The target was a YopX protein domain-containing protein: MRYRKKPVEIEAVQWNGRNFEDVYSLCGRSQLNYDEETNTLYILTLEGVMRADEGCYIIKGIHGEIYPCKEDIFNDTYEAIGPQNIVGFRSVLDSM

The starting design was a 73-residue minibinder: MEEDEEAGYWPINKTGAEPVGGATKNPSSKRRAELRALRDAALEKYEPKEVIPAYAQKSPKKRIAALKKLLAQ

Modelled complex:
């Protein structure tokens, strides 16, 4: 018998250095720190404080935790499952 | 199994992102739940920029201790 692991669906928004309302709509503000002086977005994750580089995706995981993901890794790992400003995504890593 | 099921969190180490200040250890499920509760409590009381120094400790055990000290003030 062959089996396929069920995909994990997440929500994400791409951080472009300027689209604060998209990010805040997904995540709220509580885990985020934006430093206006350096134009840098920080995320307080359970593994530490992470810098969200321009172009990365801000992921809202299944427990509501917020993480940045580098663009190339995100593109290799997830695919869109619907047309939206903040779109749902699913993992394709386990299916490869 | 879900990527965060065993550890109770999304596996951030699969994202390519690096924590500010260098690599950190992944917390156990139990420590992850405690860190989440302490972080959320701290963020209810303080702005994120005030929490960051305590939260940026490299080990989960040290982060827990630092957050507890912050909240005890």
């Amino acid at each position: 018998m062959r089996y396929r692991k069920k995909p994990v669906e997440i929500e994400a928004v791409q951080w472009n250095g300027r689209n604060f309302e998209d990010v805040y709509s997904l995540c709220g503000r509580s885990q985020l720190n934006y430093d206006e002086e350096t134009n840098t977005l920080y995320i307080l994750t359970l593994e530490g404080v992470m810098r969200a580089d321009e172009g990365c995706y801000i992921i809202k995981g299944i427990h509501g935790e917020i993480y940045p993901c580098k663009e190339d890794i995100f593109n290799d790992t997830y695919e869109a499952i619907g047309p939206q400003n903040i779109v749902g995504f699913r993992s394709v890593l386990d299916s490869m | 199994m879900e990527e965060d099921e065993e550890a109770g969190y999304w596996p951030i180490n699969k994202t390519g992102a690096e924590p500010v200040g260098g690599a950190t250890k992944n917390p156990s499920s139990k420590r992850r739940a405690e860190l989440r509760a302490l972080r959320d409590a701290a963020l209810e009381k303080y702005e994120p920029k005030e929490v960051i120094p305590a939260y940026a400790q490299k080990s989960p055990k040290k982060r827990i201790a630092a957050l507890k000290k912050l909240l005890a003030q």

The site centred on target residues L44 to M50, a largely hydrophobic stretch of strand and loop, with Q31 and the acidic E65 nearby. Binder helices 3 and 4 lay against it, while helix 2 and the following loop reached target V49, M50 and Y67. All structures and binding effects described here were computed, not measured. Each variant was made from the best design so far, called the parent sequence, and mutations always refer to the binder.

Combining Y9L, L35F and A56I left predicted binding about the same. Binder Y9 had packed on target L46 and E47 and hydrogen-bonded to the latter, whereas leucine only grazed E47. The new F35 rested on target L46, perhaps compensating, and I56 found no lasting partner. The mutations were not kept.

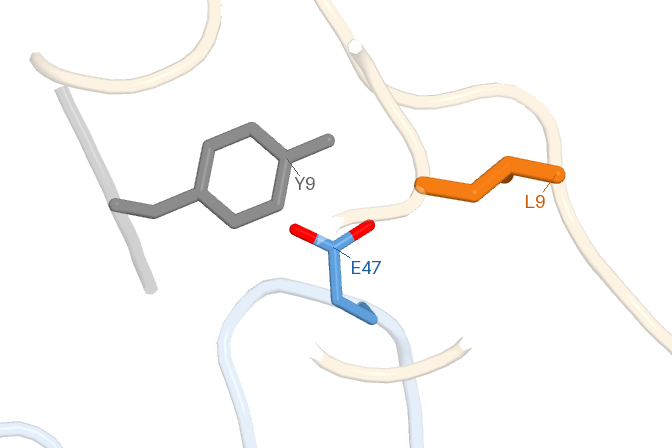
Y9L beside target E47, with the old binder laid onto the new pose; the old side chain is gray, the new one orange and the target blue. The close-ups each come from a single predicted structure, whose polar contacts are dashed; a bond that most other predictions lack is treated as absent in the text.

The variant with I12V, K49R and R63K was also predicted to bind much like the parent sequence, which stayed in place. Valine lost the isoleucine's packing on target E47, M50 and Y67, and binder position 63 moved its hydrogen bond from the backbone of target L46 to that of E47. The packing at position 12 seemed dispensable here.

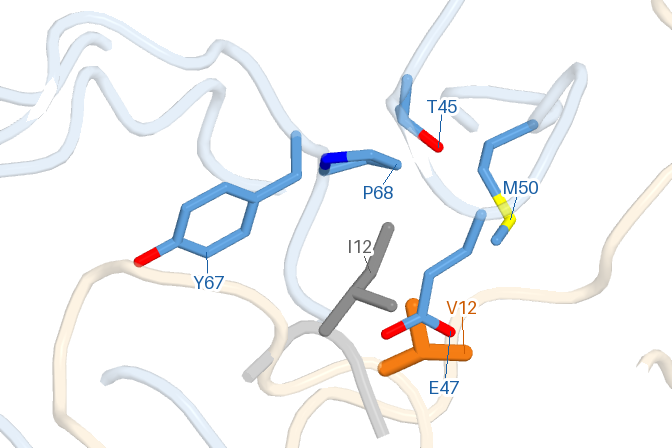
I12V with target T45, E47, M50, Y67 and P68.

R63W, in helix 5, gave a better predicted binder and was carried forward. Arginine had hydrogen-bonded to the backbone of target L46, while tryptophan lay against target E47 and G48. Glycine leaves its backbone exposed, which may have suited a broad, flat ring.

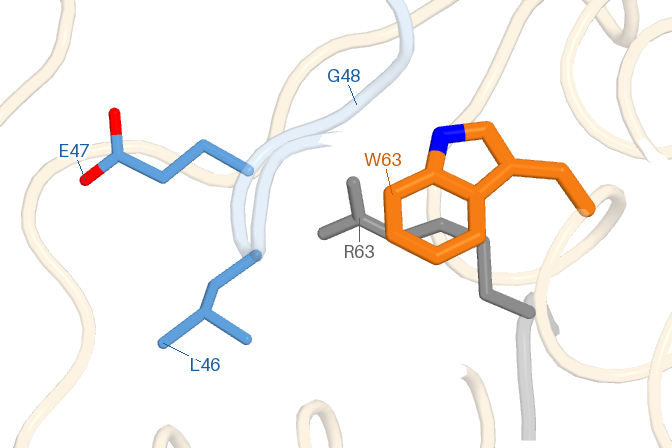
R63W beside target L46, E47 and G48.

Together, G8K, I12T and G16E were predicted to weaken binding and were dropped. Binder position 8 lost its backbone hydrogen bond to target Y67, position 12 let go of target E47 and M50, and the pose shifted. Glycine allows backbone shapes that other residues resist, so replacing two may have disturbed this region, though no single mutation could be blamed.

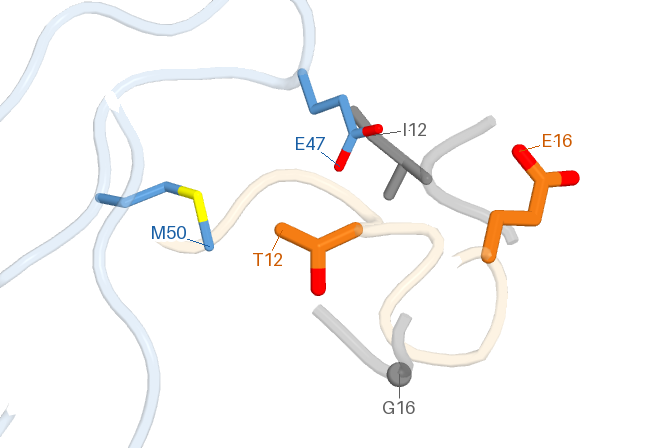
I12T and G16E with target E47 and M50, the old binder laid onto the new pose.

L43I made a far poorer predicted binder and was rejected. The leucine, in helix 3, had rested against target Q31 and L44, but the variant could not be placed reliably on the target. Isoleucine branches closer to the backbone and may have fitted these surroundings badly, although there were no dependable contacts to confirm that.

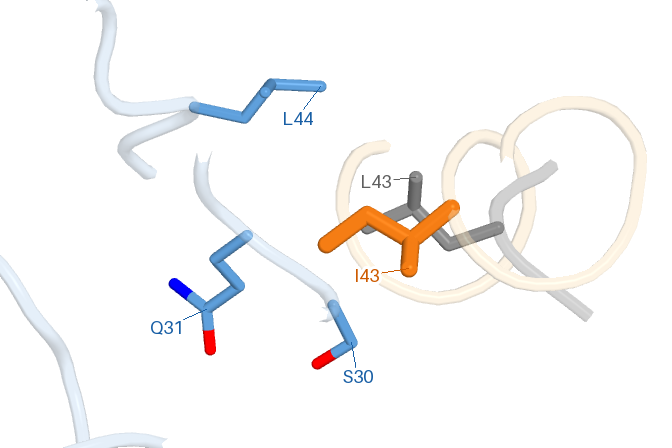
L43I laid onto the earlier design's pose, with target S30, Q31 and L44.

R39S was predicted to weaken binding greatly. Binder R39 had done three jobs, packing against target Q31 and L44, hydrogen-bonding to the L44 backbone and forming a salt bridge with target E65. Serine is short and uncharged, so it probably could not span these partners. The variant's position on the target was uncertain, and arginine stayed.

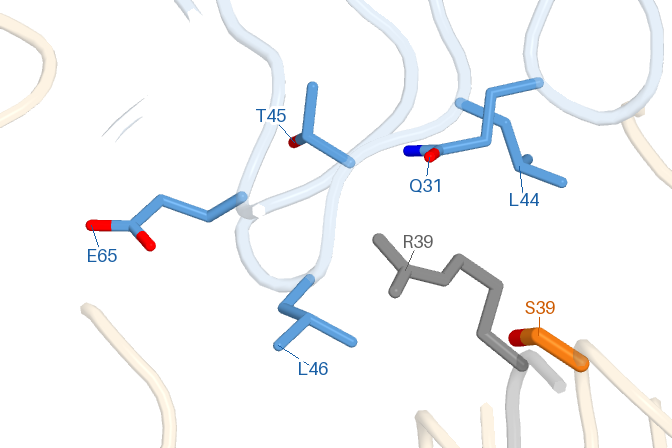
R39S with target Q31, L44, T45, L46 and E65.

Pairing L35S with R39K also produced a much poorer predicted binder, with no trustworthy pose. Binder L35 had only brushed target L46, so suspicion fell mainly on R39K, although it was not tested alone. Lysine keeps the positive charge but lacks arginine's flat guanidinium group, which can hydrogen-bond to separate partners at once. Neither mutation was retained.

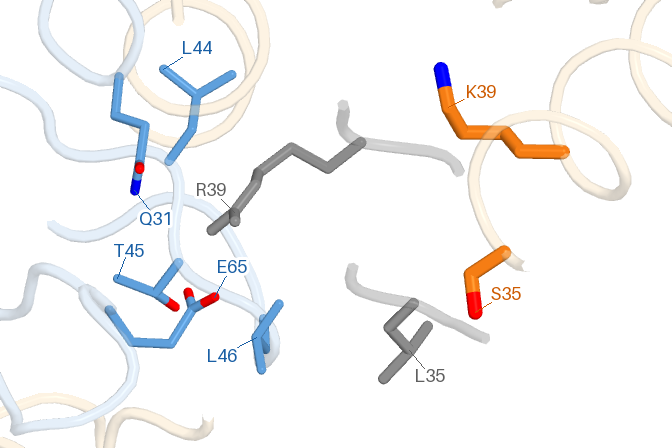
R39K and L35S laid onto the earlier design's pose, with target Q31, L44, L46 and E65.

M1G, L43V and Y55M together were predicted to strengthen binding, and all three entered the parent sequence. Binder position 1 had no stable contact before or after. Valine at 43 touched target S30 in place of Q31 and L44, while methionine at 55 kept the tyrosine's packing on target L44 but not on G48 and V49. The smaller valine and flexible methionine may have let helices 3 and 4 settle differently, since binder R36 gained contacts with target H63 and E65. Valine branches as isoleucine does, so branching alone could not explain the L43I result.

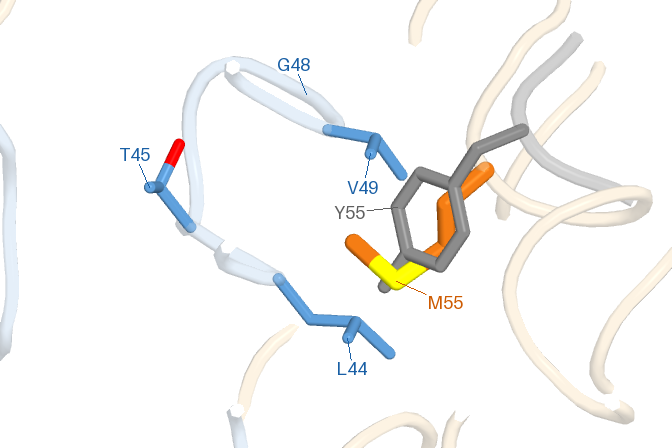
Y55M with target L44, T45, G48 and V49.

I12H made little difference to predicted binding and was not adopted. Isoleucine had leaned on target E47, whereas histidine hydrogen-bonded to it and packed against target M50. New hydrogen bonds need not bring a net gain, because polar groups give up bonds to water to form them.

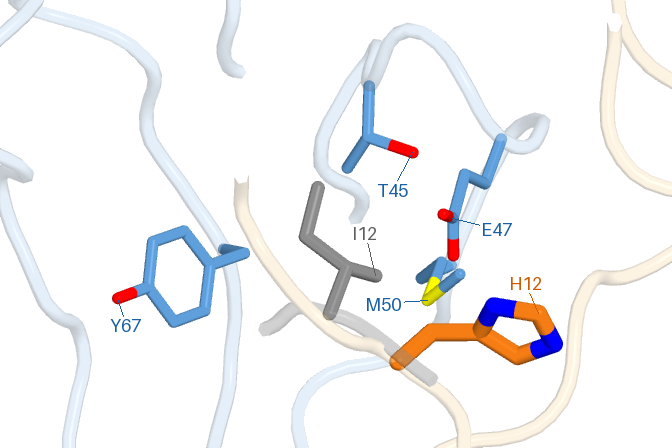
I12H with target T45, E47, M50 and Y67.

With R32L and L35G, the design became a poorer predicted binder, and the parent sequence stood. Both original residues had pressed against target L46. Leucine at 32 still did so, but glycine at 35 did not. Glycine also tends to destabilise helices, so lost packing, a looser helix 3 or the missing charge could each have contributed.

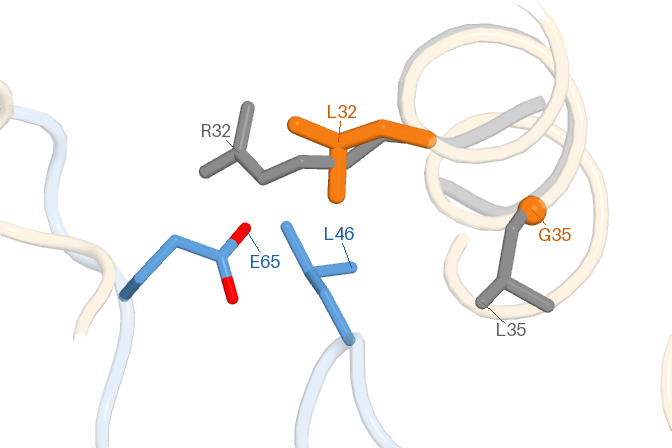
R32L and L35G near target L46 and E65.

R39H sharply weakened predicted binding and was discarded. The arginine had been touching target Q31, L44 and L46 while pairing with E65, and with histidine no reliable arrangement emerged. Histidine is shorter and mostly neutral, so it probably supplied neither the salt bridge nor enough hydrophobic packing.

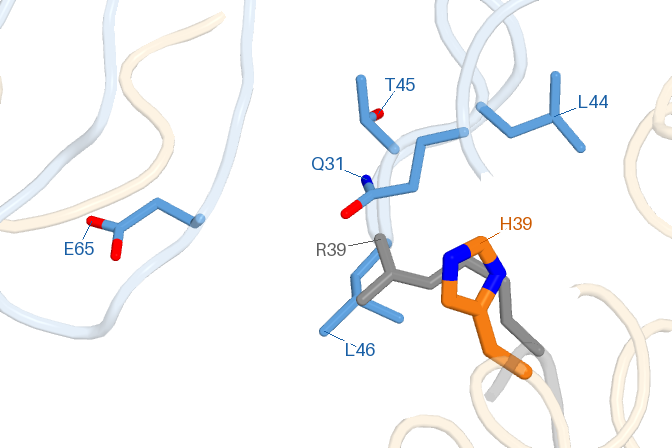
R39H with target Q31, L44, T45, L46 and E65.

The combination of R36T and K49H gave a far poorer predicted binder and was set aside. Binder R36 had packed on target L46 and E65, formed a salt bridge with E65 and hydrogen-bonded to the backbone of target H63. Threonine merely skimmed L46. Binder position 49 grazed target N33 either way, making the loss of R36 the likelier cause.

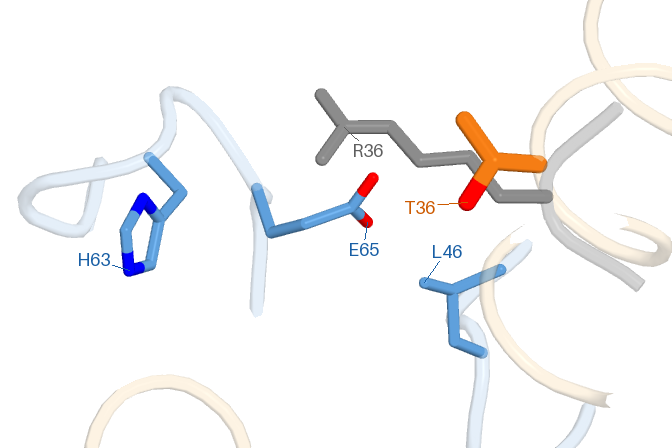
R36T beside target L46, H63 and E65.

I12R with I52S was predicted to weaken binding severely, leaving no dependable pose, and was not kept. Binder I12 had touched only target E47, while I52, in helix 4, had nestled among target N33, Y42, L44 and V49. A small polar serine would cover that mostly hydrophobic patch poorly. Position 12 had tolerated other residues, which pointed to I52S without clearing I12R.

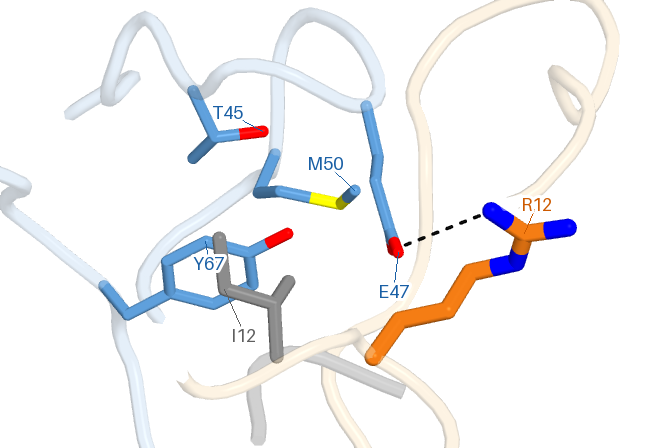
I12R with target T45, E47, M50 and Y67.

E18R and R39F yielded a poorer predicted binder, so the parent sequence was unchanged. Binder position 18 stayed in marginal contact with target V49 and M50. Phenylalanine at 39 lay across target Q31, L44, T45 and L46 but lost the hydrogen bond and salt bridge. Its hydrophobic bulk may explain why the setback was smaller than with serine or histidine.

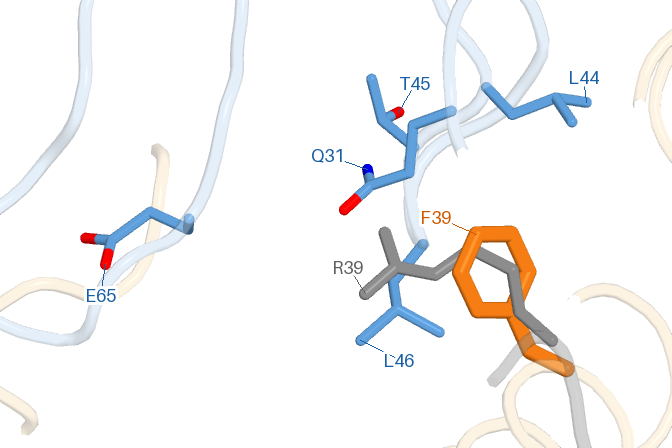
R39F with target Q31, L44, T45, L46 and E65.

Introducing I12F and W63R strengthened predicted binding, and this variant became the parent sequence. The restored arginine hydrogen-bonded to the backbone of target L46 while keeping the packing on E47 and G48 that tryptophan had provided. F12 had no persistent target contact, but nearby binder A17 gained packing on target M50 and P68, and binder E18 formed a backbone hydrogen bond with target R51. Since tryptophan had been favored earlier, the gain may have come indirectly from I12F, or the preference at 63 may have changed with its surroundings.

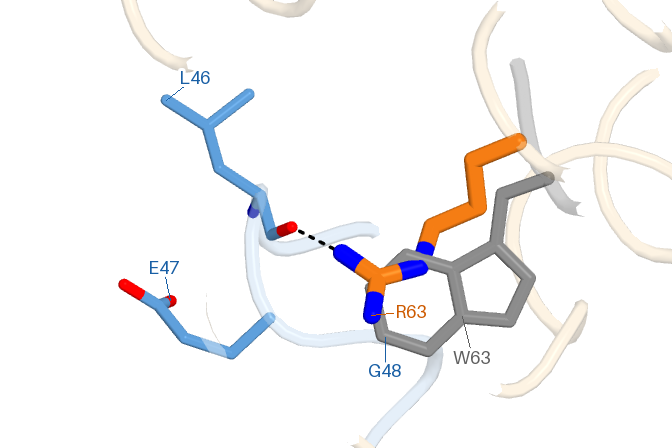
W63R beside target L46, E47 and G48.

T15K and P19V together were predicted to weaken binding and were dropped. Binder T15 had sat against target Y67 and C69, its backbone hydrogen-bonded to that of K70, whereas lysine only brushed target I73. Valine at 19 kept the proline's contact with target M50. The lost foothold at 15 was a plausible cause, though removing proline could also have mattered.

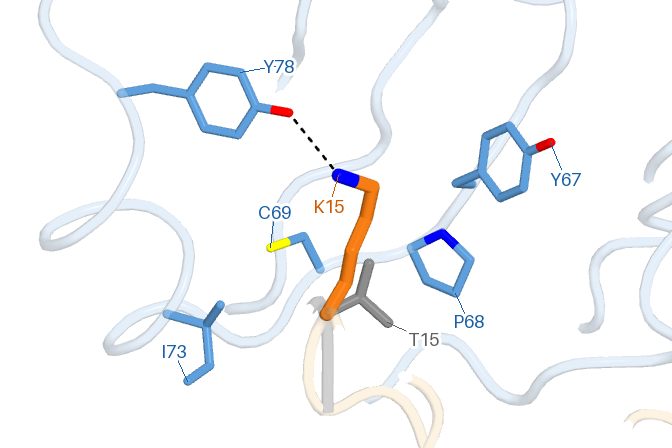
T15K with target Y67, P68, C69, I73 and Y78.

The variant carrying W10D, A17G and R39F was a poorer predicted binder and went no further. Binder position 10 had no lasting contact in either form, and glycine at 17 gave up most of the alanine's packing on target M50 and P68. Phenylalanine again covered target Q31, L44 and L46 without arginine's polar bonds, consistent with packing being only a partial substitute.

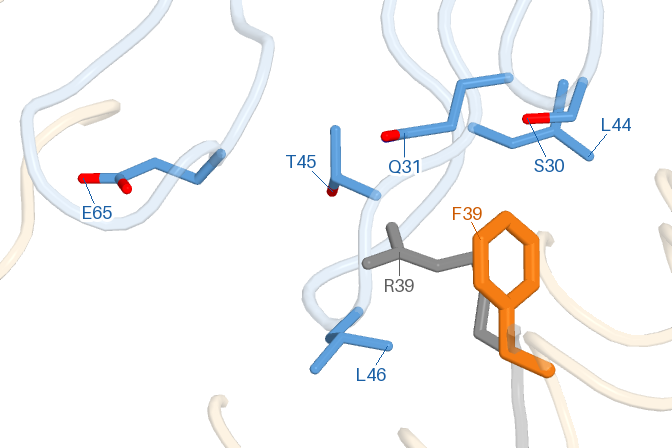
R39F with target S30, Q31, L44, L46 and E65.

T15F combined with R32N weakened predicted binding, and neither was carried forward. Phenylalanine kept the contacts with target C69 and K70 but lost Y67. Binder R32 had rested on target L46 and formed a salt bridge with E47, while the shorter, neutral asparagine scarcely reached L46. Either loss could have accounted for the result.

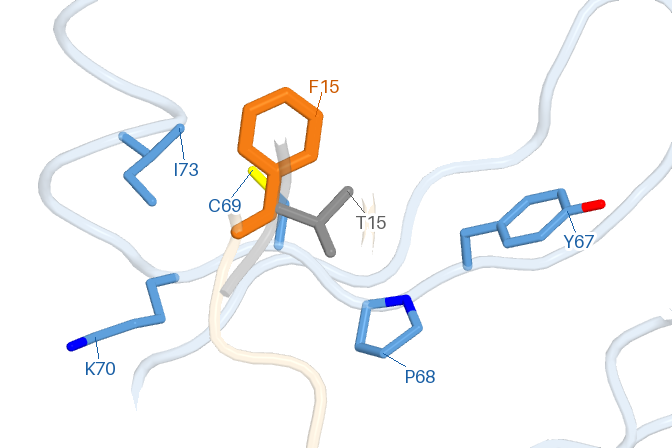
T15F with target Y67, P68, C69, K70 and I73.

P19L on its own gave a poorer predicted binder and was not retained. Leucine kept the contact with target M50 and added G48, yet binder A17, N26 and P27 lost packing on target M50, E47 and L46, respectively. Proline restricts the backbone and may have held this loop in a useful shape, which would also fit the variant containing P19V.

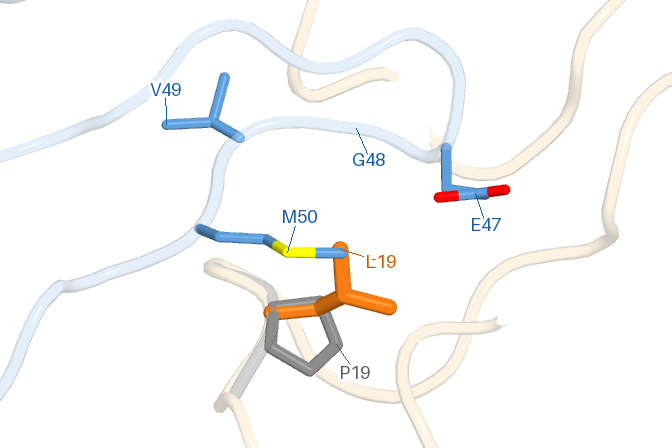
P19L beside target E47, G48, V49 and M50.

The best design overall was the variant made by I12F and W63R, a far better predicted binder than the start, with a confidently modelled interface. Because position 63 had returned to arginine, it differed from the starting design only by M1G, I12F, L43V and Y55M.

Its sequence was: GEEDEEAGYWPFNKTGAEPVGGATKNPSSKRRAELRALRDAAVEKYEPKEVIPAMAQKSPKKRIAALKKLLAQ

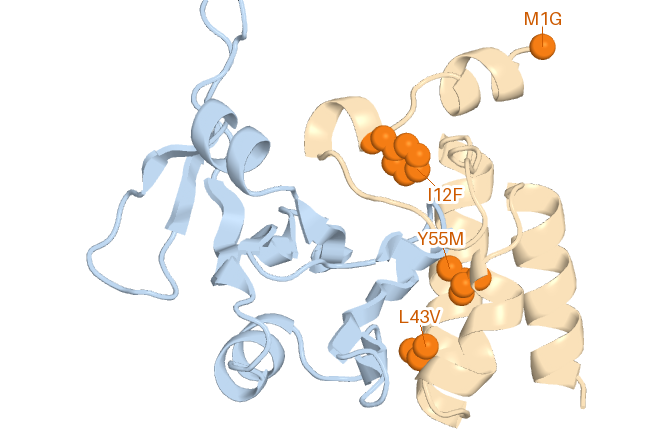
The whole final complex, with the target pale blue, the binder pale orange and the side chains that differ from the start as orange spheres.

For this target, the predictions favored arginines at binder positions 36 and 39, whose long side chains packed against target L46 and whose charged ends paired with E65. The evidence was firmest at 39, where arginine also bonded to the backbone of target L44. They also favored hydrophobic cover for target L44 and V49, centred on binder I52, with V43 and M55 doing well as a pair. Along helix 2 and its loop, they favored a compact threonine at 15, a rigid proline at 19 and backbone hydrogen bonds to target V49, R51 and K70. Binder R32 and L35 appeared worth keeping against target L46. Position 63 accepted arginine or tryptophan depending on context, and position 12 was fairly permissive.

The predictions argued against replacing either arginine facing target E65, putting a small polar residue at binder position 52, placing glycine at 35 or removing the proline at 19, although several of these lessons came from combined mutations. They also advised caution with apparently conservative swaps such as L43I, and with counting an added contact as a gain before checking what its neighbours lost.